# Residue replacements in a minibinder against a DUF2380 domain-containing protein

The starting design is a 66-residue minibinder that rests two helices and a short strand against a DUF2380 domain-containing protein from Pseudomonadota.

Starting design: MTEREKLKKEFIEMFYFMLADKYGPDSGLSEEEYRKLAEKQYDKYGEKLIELFENGDDYVFEIDLN

Target, possibly one domain of the full protein: MGRNRKALLAALALLTAAVMGSPGSAAGAALRVAVADFDYSDTSGEPRDQAAEHAARVGAFAGILRQSLAEGGYSVVPLGCPESACSVGSLGPDALVAAARKAGARFLVYGGIHKMSTLIQWGKVQAVDLERDKLVLDRSITFRGDTDEAFRRAAGFVVQELEAAVPKP

The predicted pose of the binder on its target:
């Protein structure tokens, strides 16, 4: 004698799968950005040999971009380029994009600076969303002075433009 | 040539190179057509740029080539 007929409870699990059907996106995933080396050209006609000075100054320019983006919360990834500078002028756009994709970058930043005269510098900066194959920044700038301070100011301006054009991390 | 005339010439040359870089070698534009476009860009920006560069101001300017 042992009838447990009270076990007829239809304990129906209420399915709220629609509530659990919204998977959390990859919130907090770092946005990976590659900053290429920048190209440099000098059409000023100045007779002084300034190549080492300008190479160092352009390198510092790109270094400021990398450091400021890292401080802004982006994941700055290094580019692996075999025997050439990792610049668009040295590799061409296809090889530079391939290097950035291999590095796992979503965004690629590249450009160059041109010396017109002791006073007049100009530059071009581009950024590409490699996931969408879309140019998200295309800026032409001019600035006064062939000095370390002038290049630092130009880098600061470009950081602001990049942070406005690339999604927040 | 005055200092302003020298700066004007240099800025027109800058715009020439900016436009040549933008459109590239296959643009179909002649040297004269590029120069006319560069002079139009100078008319848009030039007085302000000359004033700032003469006064020793260390600003960064965005150039809109469109």
């Amino acid at each position: 004698m042992g009838r447990n007929r009270k076990a007829l409870l239809a304990a129906l699990a209420l399915l709220t799968a629609a509530v659990m059907g919204s998977p959390g996106s990859a919130a907090g995933a770092a946005l990976r950005v590659a900053v290429a080396d920048f190209d440099y050209s000098d059409t000023s006609g100045e007779p002084r040999d300034q190549a080492a000075e300008h190479a160092a100054r352009v390198g510092a320019f790109a270094g400021i971009l990398r450091q400021s983006l890292a401080e802004g919360g982006y994941s700055v990834v290094p580019l692996g380029c075999p025997e050439s500078a990792c610049s668009v002028g040295s590799l061409g756009p296809d090889a530079l994009v391939a290097a950035a994709r291999k590095a796992g970058a979503r965004f690629l930043v590249y450009g160059g600076i041109h010396k017109m005269s002791t006073l007049i510098q100009w530059g071009k900066v581009q950024a590409v969303d490699l996931e969408r194959d879309k140019l998200v920044l295309d800026r032409s700038i001019t600035f006064r002075g062939d000095t370390d301070e002038a290049f630092r100011r130009a880098a600061g301006f470009v950081v602001q433009e990049l942070e406005a054009a690339v999604p927040k991390p | 040539m005055t200092e302003r005339e020298k700066l004007k010439k240099e800025f027109i040359e800058m715009f020439y190179f900016m436009l040549a870089d933008k459109y590239g070698p296959d643009s179909g534009l002649s040297e004269e057509e590029y120069r006319k476009l560069a002079e139009k860009q100078y008319d848009k920006y030039g007085e302000k740029l000359i004033e700032l560069f003469e006064n020793g101001d260390d600003y960064v300017f965005e150039i809109d080539l469109n």

The binder's first helix covers a hydrophobic patch, with Phe11 on target Ile120, and Met14 and Phe17 on target Met116 and Trp122. From the second helix, Phe53 reaches target Leu119 and Ile120. Binder Phe61 and Ile63 form backbone hydrogen bonds along a target strand, while binder Asp21, Asp58 and Glu62 make salt bridges to target Lys124, Arg153 and Arg139, respectively.

All structures and binding outcomes here are computational estimates, and none has been measured. Each step modifies, and is compared with, the working design, the best sequence up to that point.

## Step 1

Combining p.Glu10Arg, p.Phe11Glu, p.Phe53Pro and p.Glu62Ser gives a large predicted loss. No reliable complex is modelled. Possible causes include a charge beside hydrophobic target Ile120, proline disrupting the second helix, and removal of the salt bridge to target Arg139.

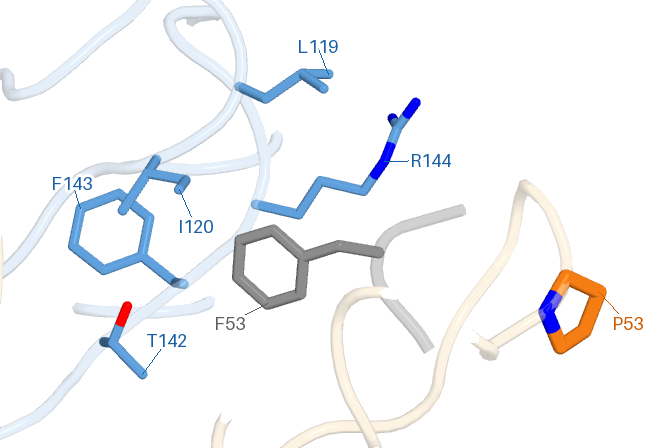
The p.Phe53Pro replacement overlaid on the earlier pose, with the old side chain gray, the new one orange, and target Leu119, Ile120, Phe143 and Arg144 blue. Only one of the repeated predictions is pictured each time, with dashes for its possible hydrogen bonds; the text counts only contacts that most of the models share.

## Step 2

With p.Lys6Arg and p.Phe53Tyr, predicted binding is improved, and both enter the working design. Neither residue at position 6 engages the target consistently. Tyr53 keeps target Leu119, Ile120 and the backbone hydrogen bond to Arg144, but gives up packing against Phe143 and Arg144. Binder Tyr59 now meets target Thr142 and Phe143 and pairs with the Arg144 backbone, which may explain the gain.

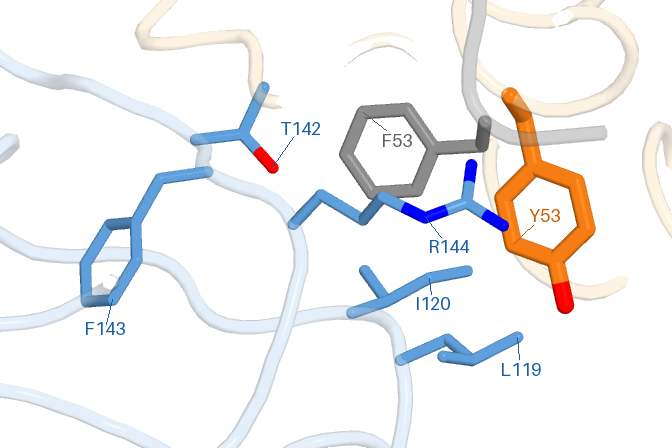
The p.Phe53Tyr replacement near target Leu119, Ile120 and Arg144.

## Step 3

The pair p.Tyr59Arg and p.Ile63Lys is computed to be strongly unfavorable. The binder cannot be placed reliably. Both original residues lie along the target strand from Ser140 to Arg144, where cations may pack poorly and be repelled by nearby arginines.

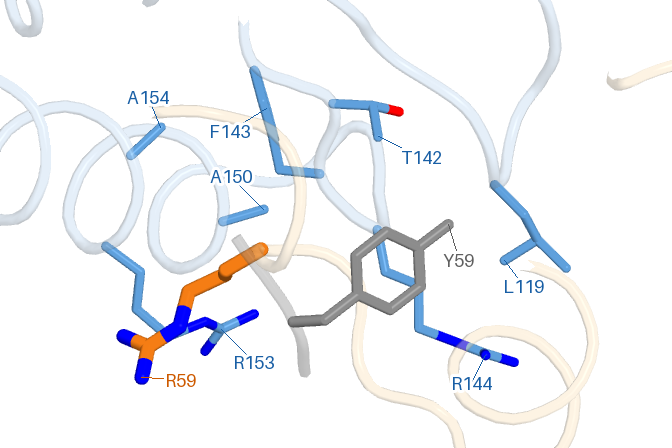
The p.Tyr59Arg replacement on the earlier pose, with target Thr142, Phe143, Arg144 and Arg153.

## Step 4

Predicted binding is sharply reduced by p.Met14Arg, p.Leu49Arg, p.Phe61Tyr and p.Glu62Thr. No dependable arrangement emerges. Binder Met14 normally nestles among target Met116, Trp122 and Thr142, probably a poor setting for a charge, and threonine cannot preserve the salt bridge to target Arg139.

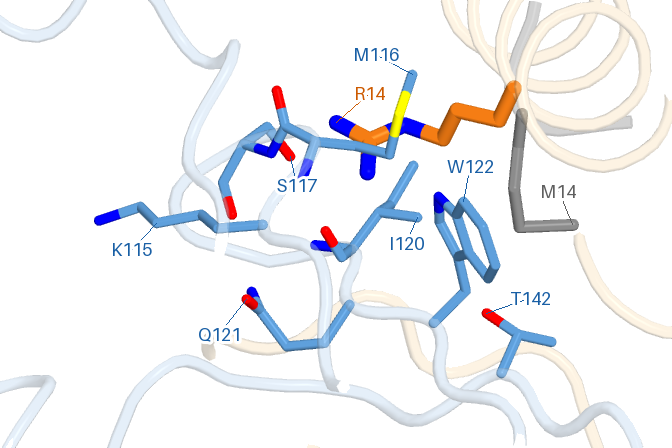
The p.Met14Arg replacement on the earlier pose, with target Met116, Trp122 and Thr142.

## Step 5

A predicted loss follows p.Asp58Gly and p.Glu62Ala. The salt bridges to target Arg153 and Arg139 disappear, although Ala62 contacts target Arg139 and Phe157. Binder Tyr59 also loses its packing along the target strand, so the cost may be more than electrostatic.

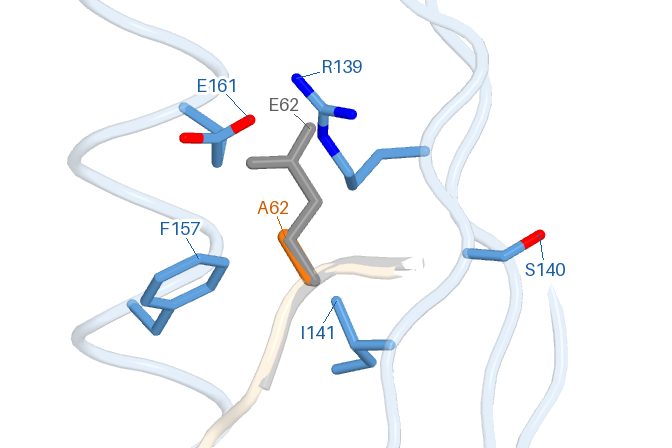
The p.Glu62Ala replacement near target Arg139, Phe157 and Glu161.

## Step 6

Together, p.Phe61Asp and p.Glu62Asp greatly reduce predicted binding. The binder's position becomes uncertain. In the working design, residue 61 pairs with the backbone of target Thr142, and consecutive aspartates, which are poor strand formers, may undermine that pairing.

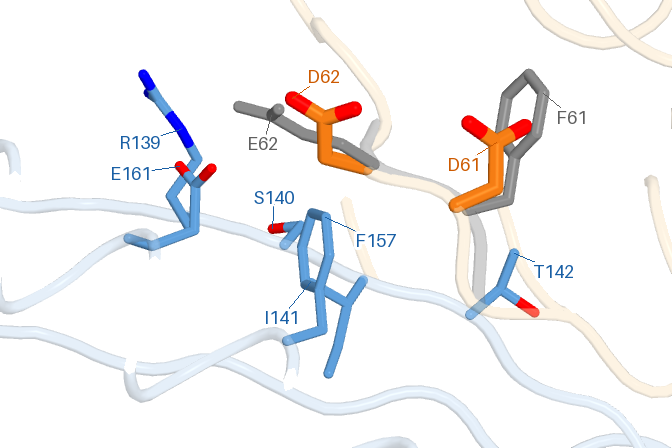
The p.Glu62Asp and p.Phe61Asp replacements near target Arg139 and Thr142.

## Step 7

The set p.Met14Ser, p.Lys22Arg, p.Glu62Arg and p.Ile63Leu produces a large predicted loss. Without a trustworthy complex, explanations are tentative: serine offers little surface to target Met116 and Trp122, and Arg62 would confront target Arg139 with a like charge.

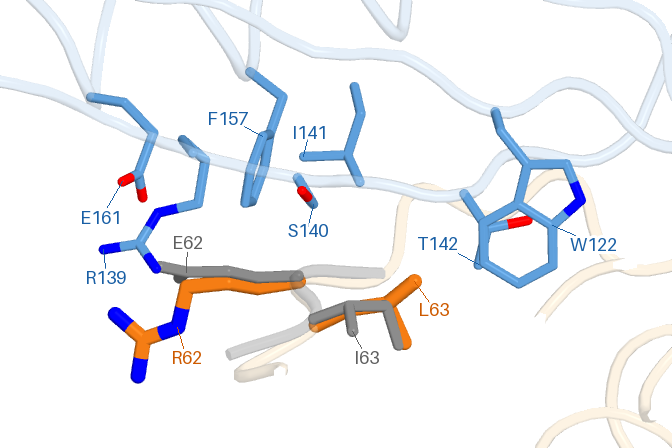
The p.Glu62Arg and p.Ile63Leu replacements near target Arg139, Ser140 and Thr142.

## Step 8

Introducing p.Phe11Leu, p.Leu49Ile, p.Asp58Phe and p.Leu65Phe is computed to be highly unfavorable. Leu11 still meets target Ile120, while Phe58 leaves target Arg153 for Phe143 and Phe157. Binder Tyr59 loses target Phe143, perhaps displaced by the new ring, and binder Phe17 loses target Trp122. No single cause is isolated.

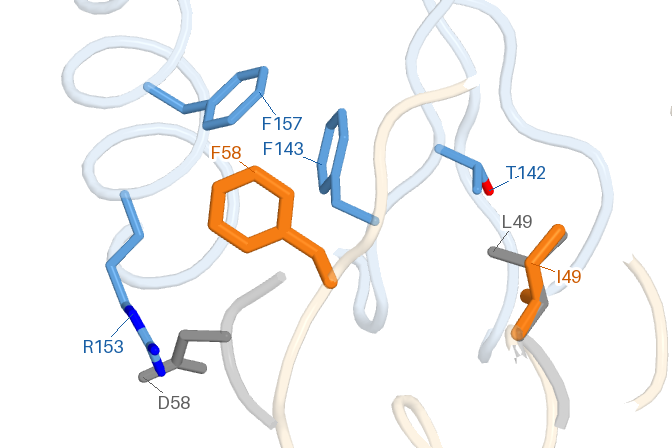
The p.Asp58Phe and p.Leu49Ile replacements, with the old binder overlaid on the new pose, near target Thr142, Phe143, Arg153 and Phe157.

## Step 9

With p.Phe11Trp and p.Leu49Glu, predicted binding is greatly reduced. No clear binding mode remains. Tryptophan may be too bulky against target Ile120, and glutamate puts a charge where binder Leu49 grazes target Thr142 and possibly supports the binder's own fold.

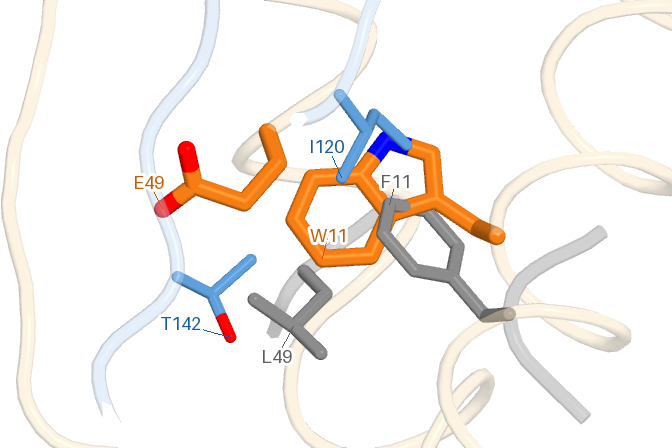
The p.Phe11Trp and p.Leu49Glu replacements near target Ile120 and Thr142.

## Step 10

A large predicted loss accompanies p.Asp21Tyr, p.Lys22Arg, p.Gly56Trp and p.Asp57Gln. The modelled complex is unreliable. Tyrosine cannot reproduce the salt bridge from binder Asp21 to target Lys124, and replacing flexible Gly56 may strain the binder loop near target Arg144.

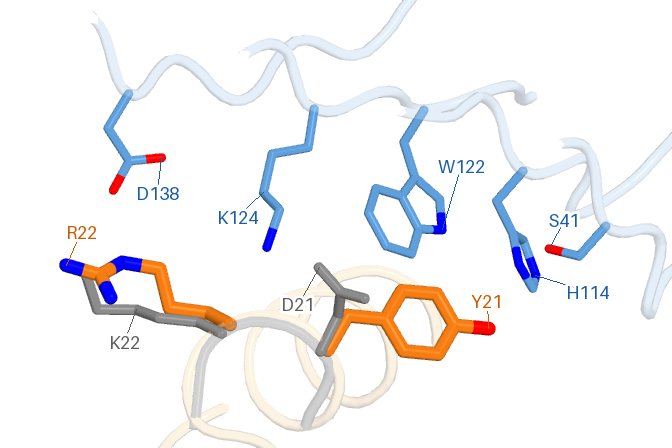
The p.Asp21Tyr and p.Lys22Arg replacements on the earlier pose, with target Trp122 and Lys124.

## Step 11

The replacements p.Phe17Ile and p.Met18Tyr are computed to be very unfavorable. The binder finds no well-defined position. Both original residues lean against target Trp122, and Phe17 also covers target Met116, suggesting that this patch depends on shape as well as hydrophobicity.

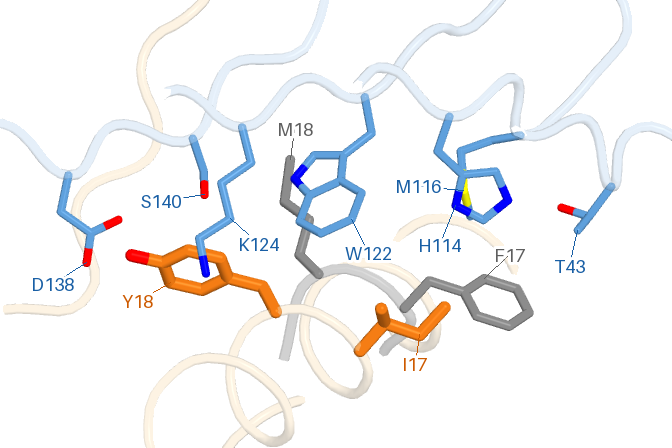
The p.Met18Tyr and p.Phe17Ile replacements near target Met116 and Trp122.

## Step 12

Predicted binding is essentially unchanged by p.Glu13Tyr and p.Leu52Met, and neither is kept. Tyr13 contacts target Met116 as the glutamate does, while Met52 gives up only a marginal contact with target Arg144. Both positions appear peripheral.

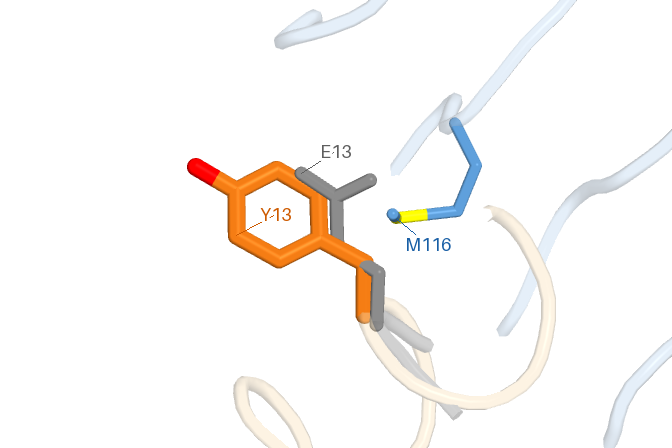
The p.Glu13Tyr replacement beside target Met116.

## Step 13

Pairing p.Met14Ile with p.Phe17Trp yields a predicted loss. Both residues still cover target Met116 and Trp122, but Ile14 trades target Thr142 for Ile120. Binder Val60 and Ile63 lose packing against target Ile141 and Ser140, respectively, hinting that the reshaped helix face shifts the binder's strand despite new contacts elsewhere.

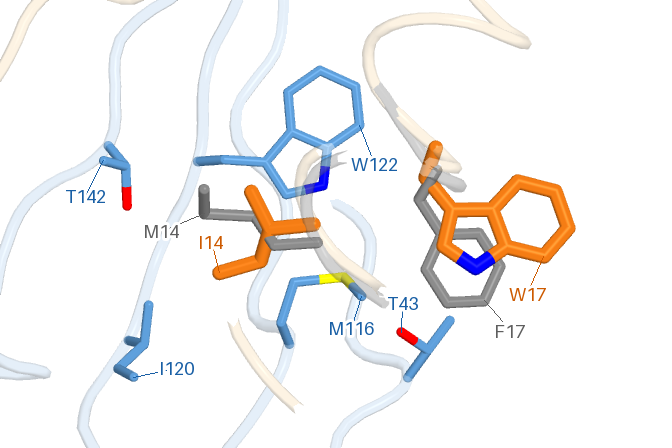
The p.Met14Ile and p.Phe17Trp replacements near target Met116, Ile120, Trp122 and Thr142.

## Step 14

After p.Phe11Val and p.Glu62Asp, predicted binding is sharply reduced. The smaller Val11 scarcely reaches target Ile120, and binder Tyr59 loses its backbone hydrogen bond with target Arg144. Asp62 retains the salt bridge to target Arg139, so that charge pair alone appears insufficient.

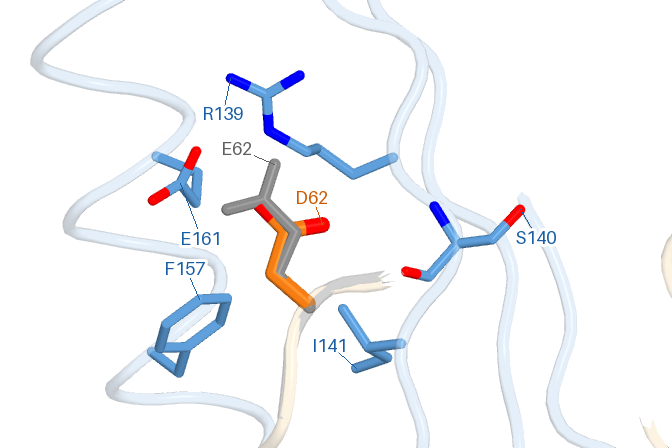
The p.Glu62Asp replacement near target Arg139, Phe157 and Glu161.

## Step 15

The combination of p.Phe11Tyr, p.Lys22His, p.Asp58Leu and p.Phe61Leu gives a predicted gain, and all four join the working design. Tyr11 keeps a ring on target Ile120, His22 only brushes target Lys124, and Leu61 preserves backbone pairing with target Thr142. Leu58 exchanges a salt bridge for packing against target Glu149 and Arg153, plausibly along their aliphatic portions. Binder Glu10 trades its contact with target Ile120 for a hydrogen bond to Ser117. The gain cannot be assigned to one replacement.

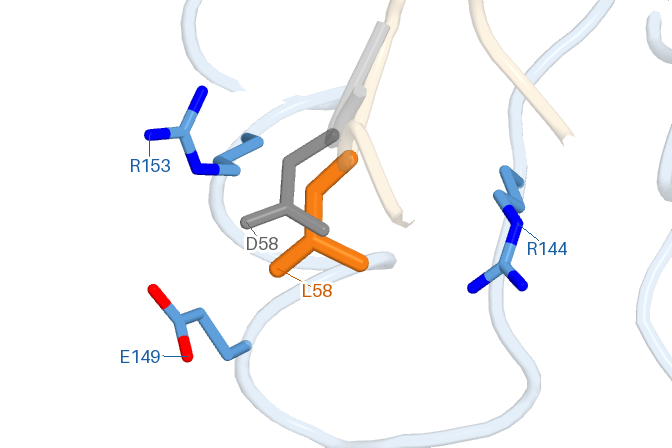
The p.Asp58Leu replacement near target Arg144, Glu149 and Arg153.

## Step 16

Adding p.Tyr11Trp and p.Glu13Leu is computed to be strongly unfavorable. The new residues keep their respective target partners, Ile120 and Met116, but binder Tyr53 loses Ile120 and binder Met18 loses target Ser140. Crowding by the larger ring would fit this result and step 9, although neither tests it alone.

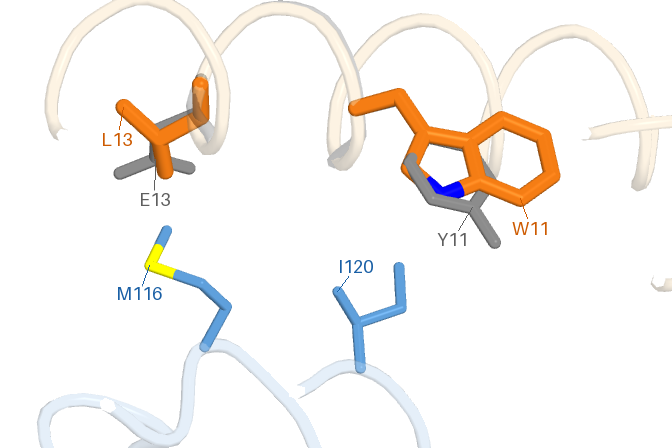
The p.Tyr11Trp and p.Glu13Leu replacements near target Met116 and Ile120.

## Step 17

A large predicted loss results from p.Glu10Leu and p.Leu61Met. Met61 maintains backbone pairing with target Thr142. Leu10 lies against target Met116, Ser117 and Ile120 but cannot hydrogen bond to the serine, so the added packing may be a poor exchange for a polar partner.

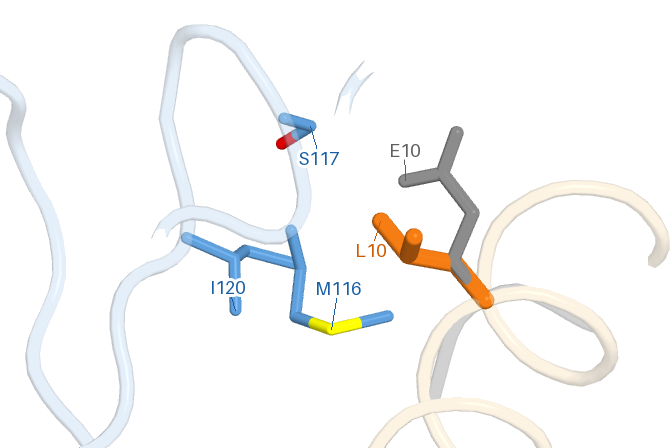
The p.Glu10Leu replacement near target Met116, Ser117 and Ile120.

## Step 18

With p.Leu7Glu and p.Leu61Met, predicted binding is about unchanged, and the working design stays. Glu7 gives up only a glancing contact with target Ile120, and Met61 again pairs with target Thr142. This apparent tolerance of methionine points to p.Glu10Leu as the likelier cause of the loss in step 17.

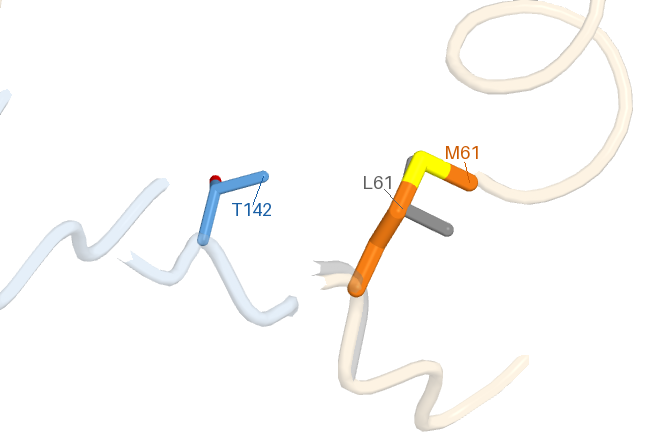
The p.Leu61Met replacement beside target Thr142.

## Step 19

Predicted binding is greatly reduced by p.Asp57Tyr and p.Tyr59Ala. Residue 57 stays at the fringe of target Arg144. Ala59 hardly reaches target Thr142, Phe143 or Arg144 and lacks the backbone hydrogen bond, while binder Val60 loses target Phe143 and Arg153. The Tyr59 ring may therefore help seat this whole segment.

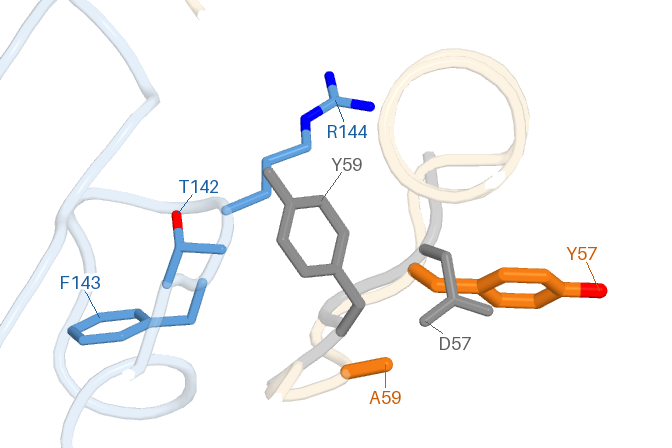
The p.Tyr59Ala and p.Asp57Tyr replacements near target Thr142, Phe143 and Arg144.

## Final design and target preferences

The best design comes from step 15 and shows a large predicted gain over the start. It carries p.Lys6Arg, p.Phe11Tyr, p.Lys22His, p.Phe53Tyr, p.Asp58Leu and p.Phe61Leu.

Final design: MTERERLKKEYIEMFYFMLADHYGPDSGLSEEEYRKLAEKQYDKYGEKLIELYENGDLYVLEIDLN

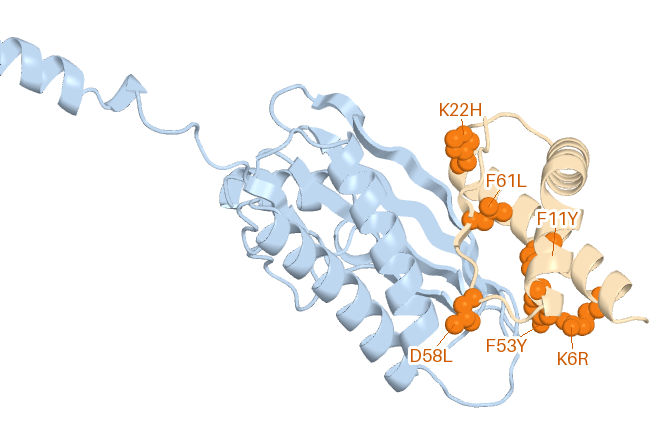
The final complex, with the target pale blue, the binder pale orange, and side chains that differ from the start as orange spheres.

Because every step combines replacements, preferences at single positions are inferences. The predictions favor a closely fitted hydrophobic face over target Met116, Leu119, Ile120 and Trp122, made of single aromatic rings at binder positions 11, 17 and 53 and flexible methionines at 14 and 18. At its edges, they favor acidic binder Glu10 and Asp21 opposite target Ser117 and Lys124.

They also favor backbone pairing of binder residues 59, 61 and 63 with target Arg144, Thr142 and Ser140. The ring of binder Tyr59 and hydrophobic Val60 support this pairing, while position 61 accepts phenylalanine, leucine or methionine. Binder Glu62 is best kept opposite target Arg139, since every variant altering it shows a predicted loss, whereas the salt bridge at position 58 can give way to leucine packing.

The predictions disfavor charges in the binder's central hydrophobic face, tryptophan or smaller aliphatic residues at 11, leucine at 10, proline at 53, loss of the ring at 59, and positive charges along the segment facing the target's arginines.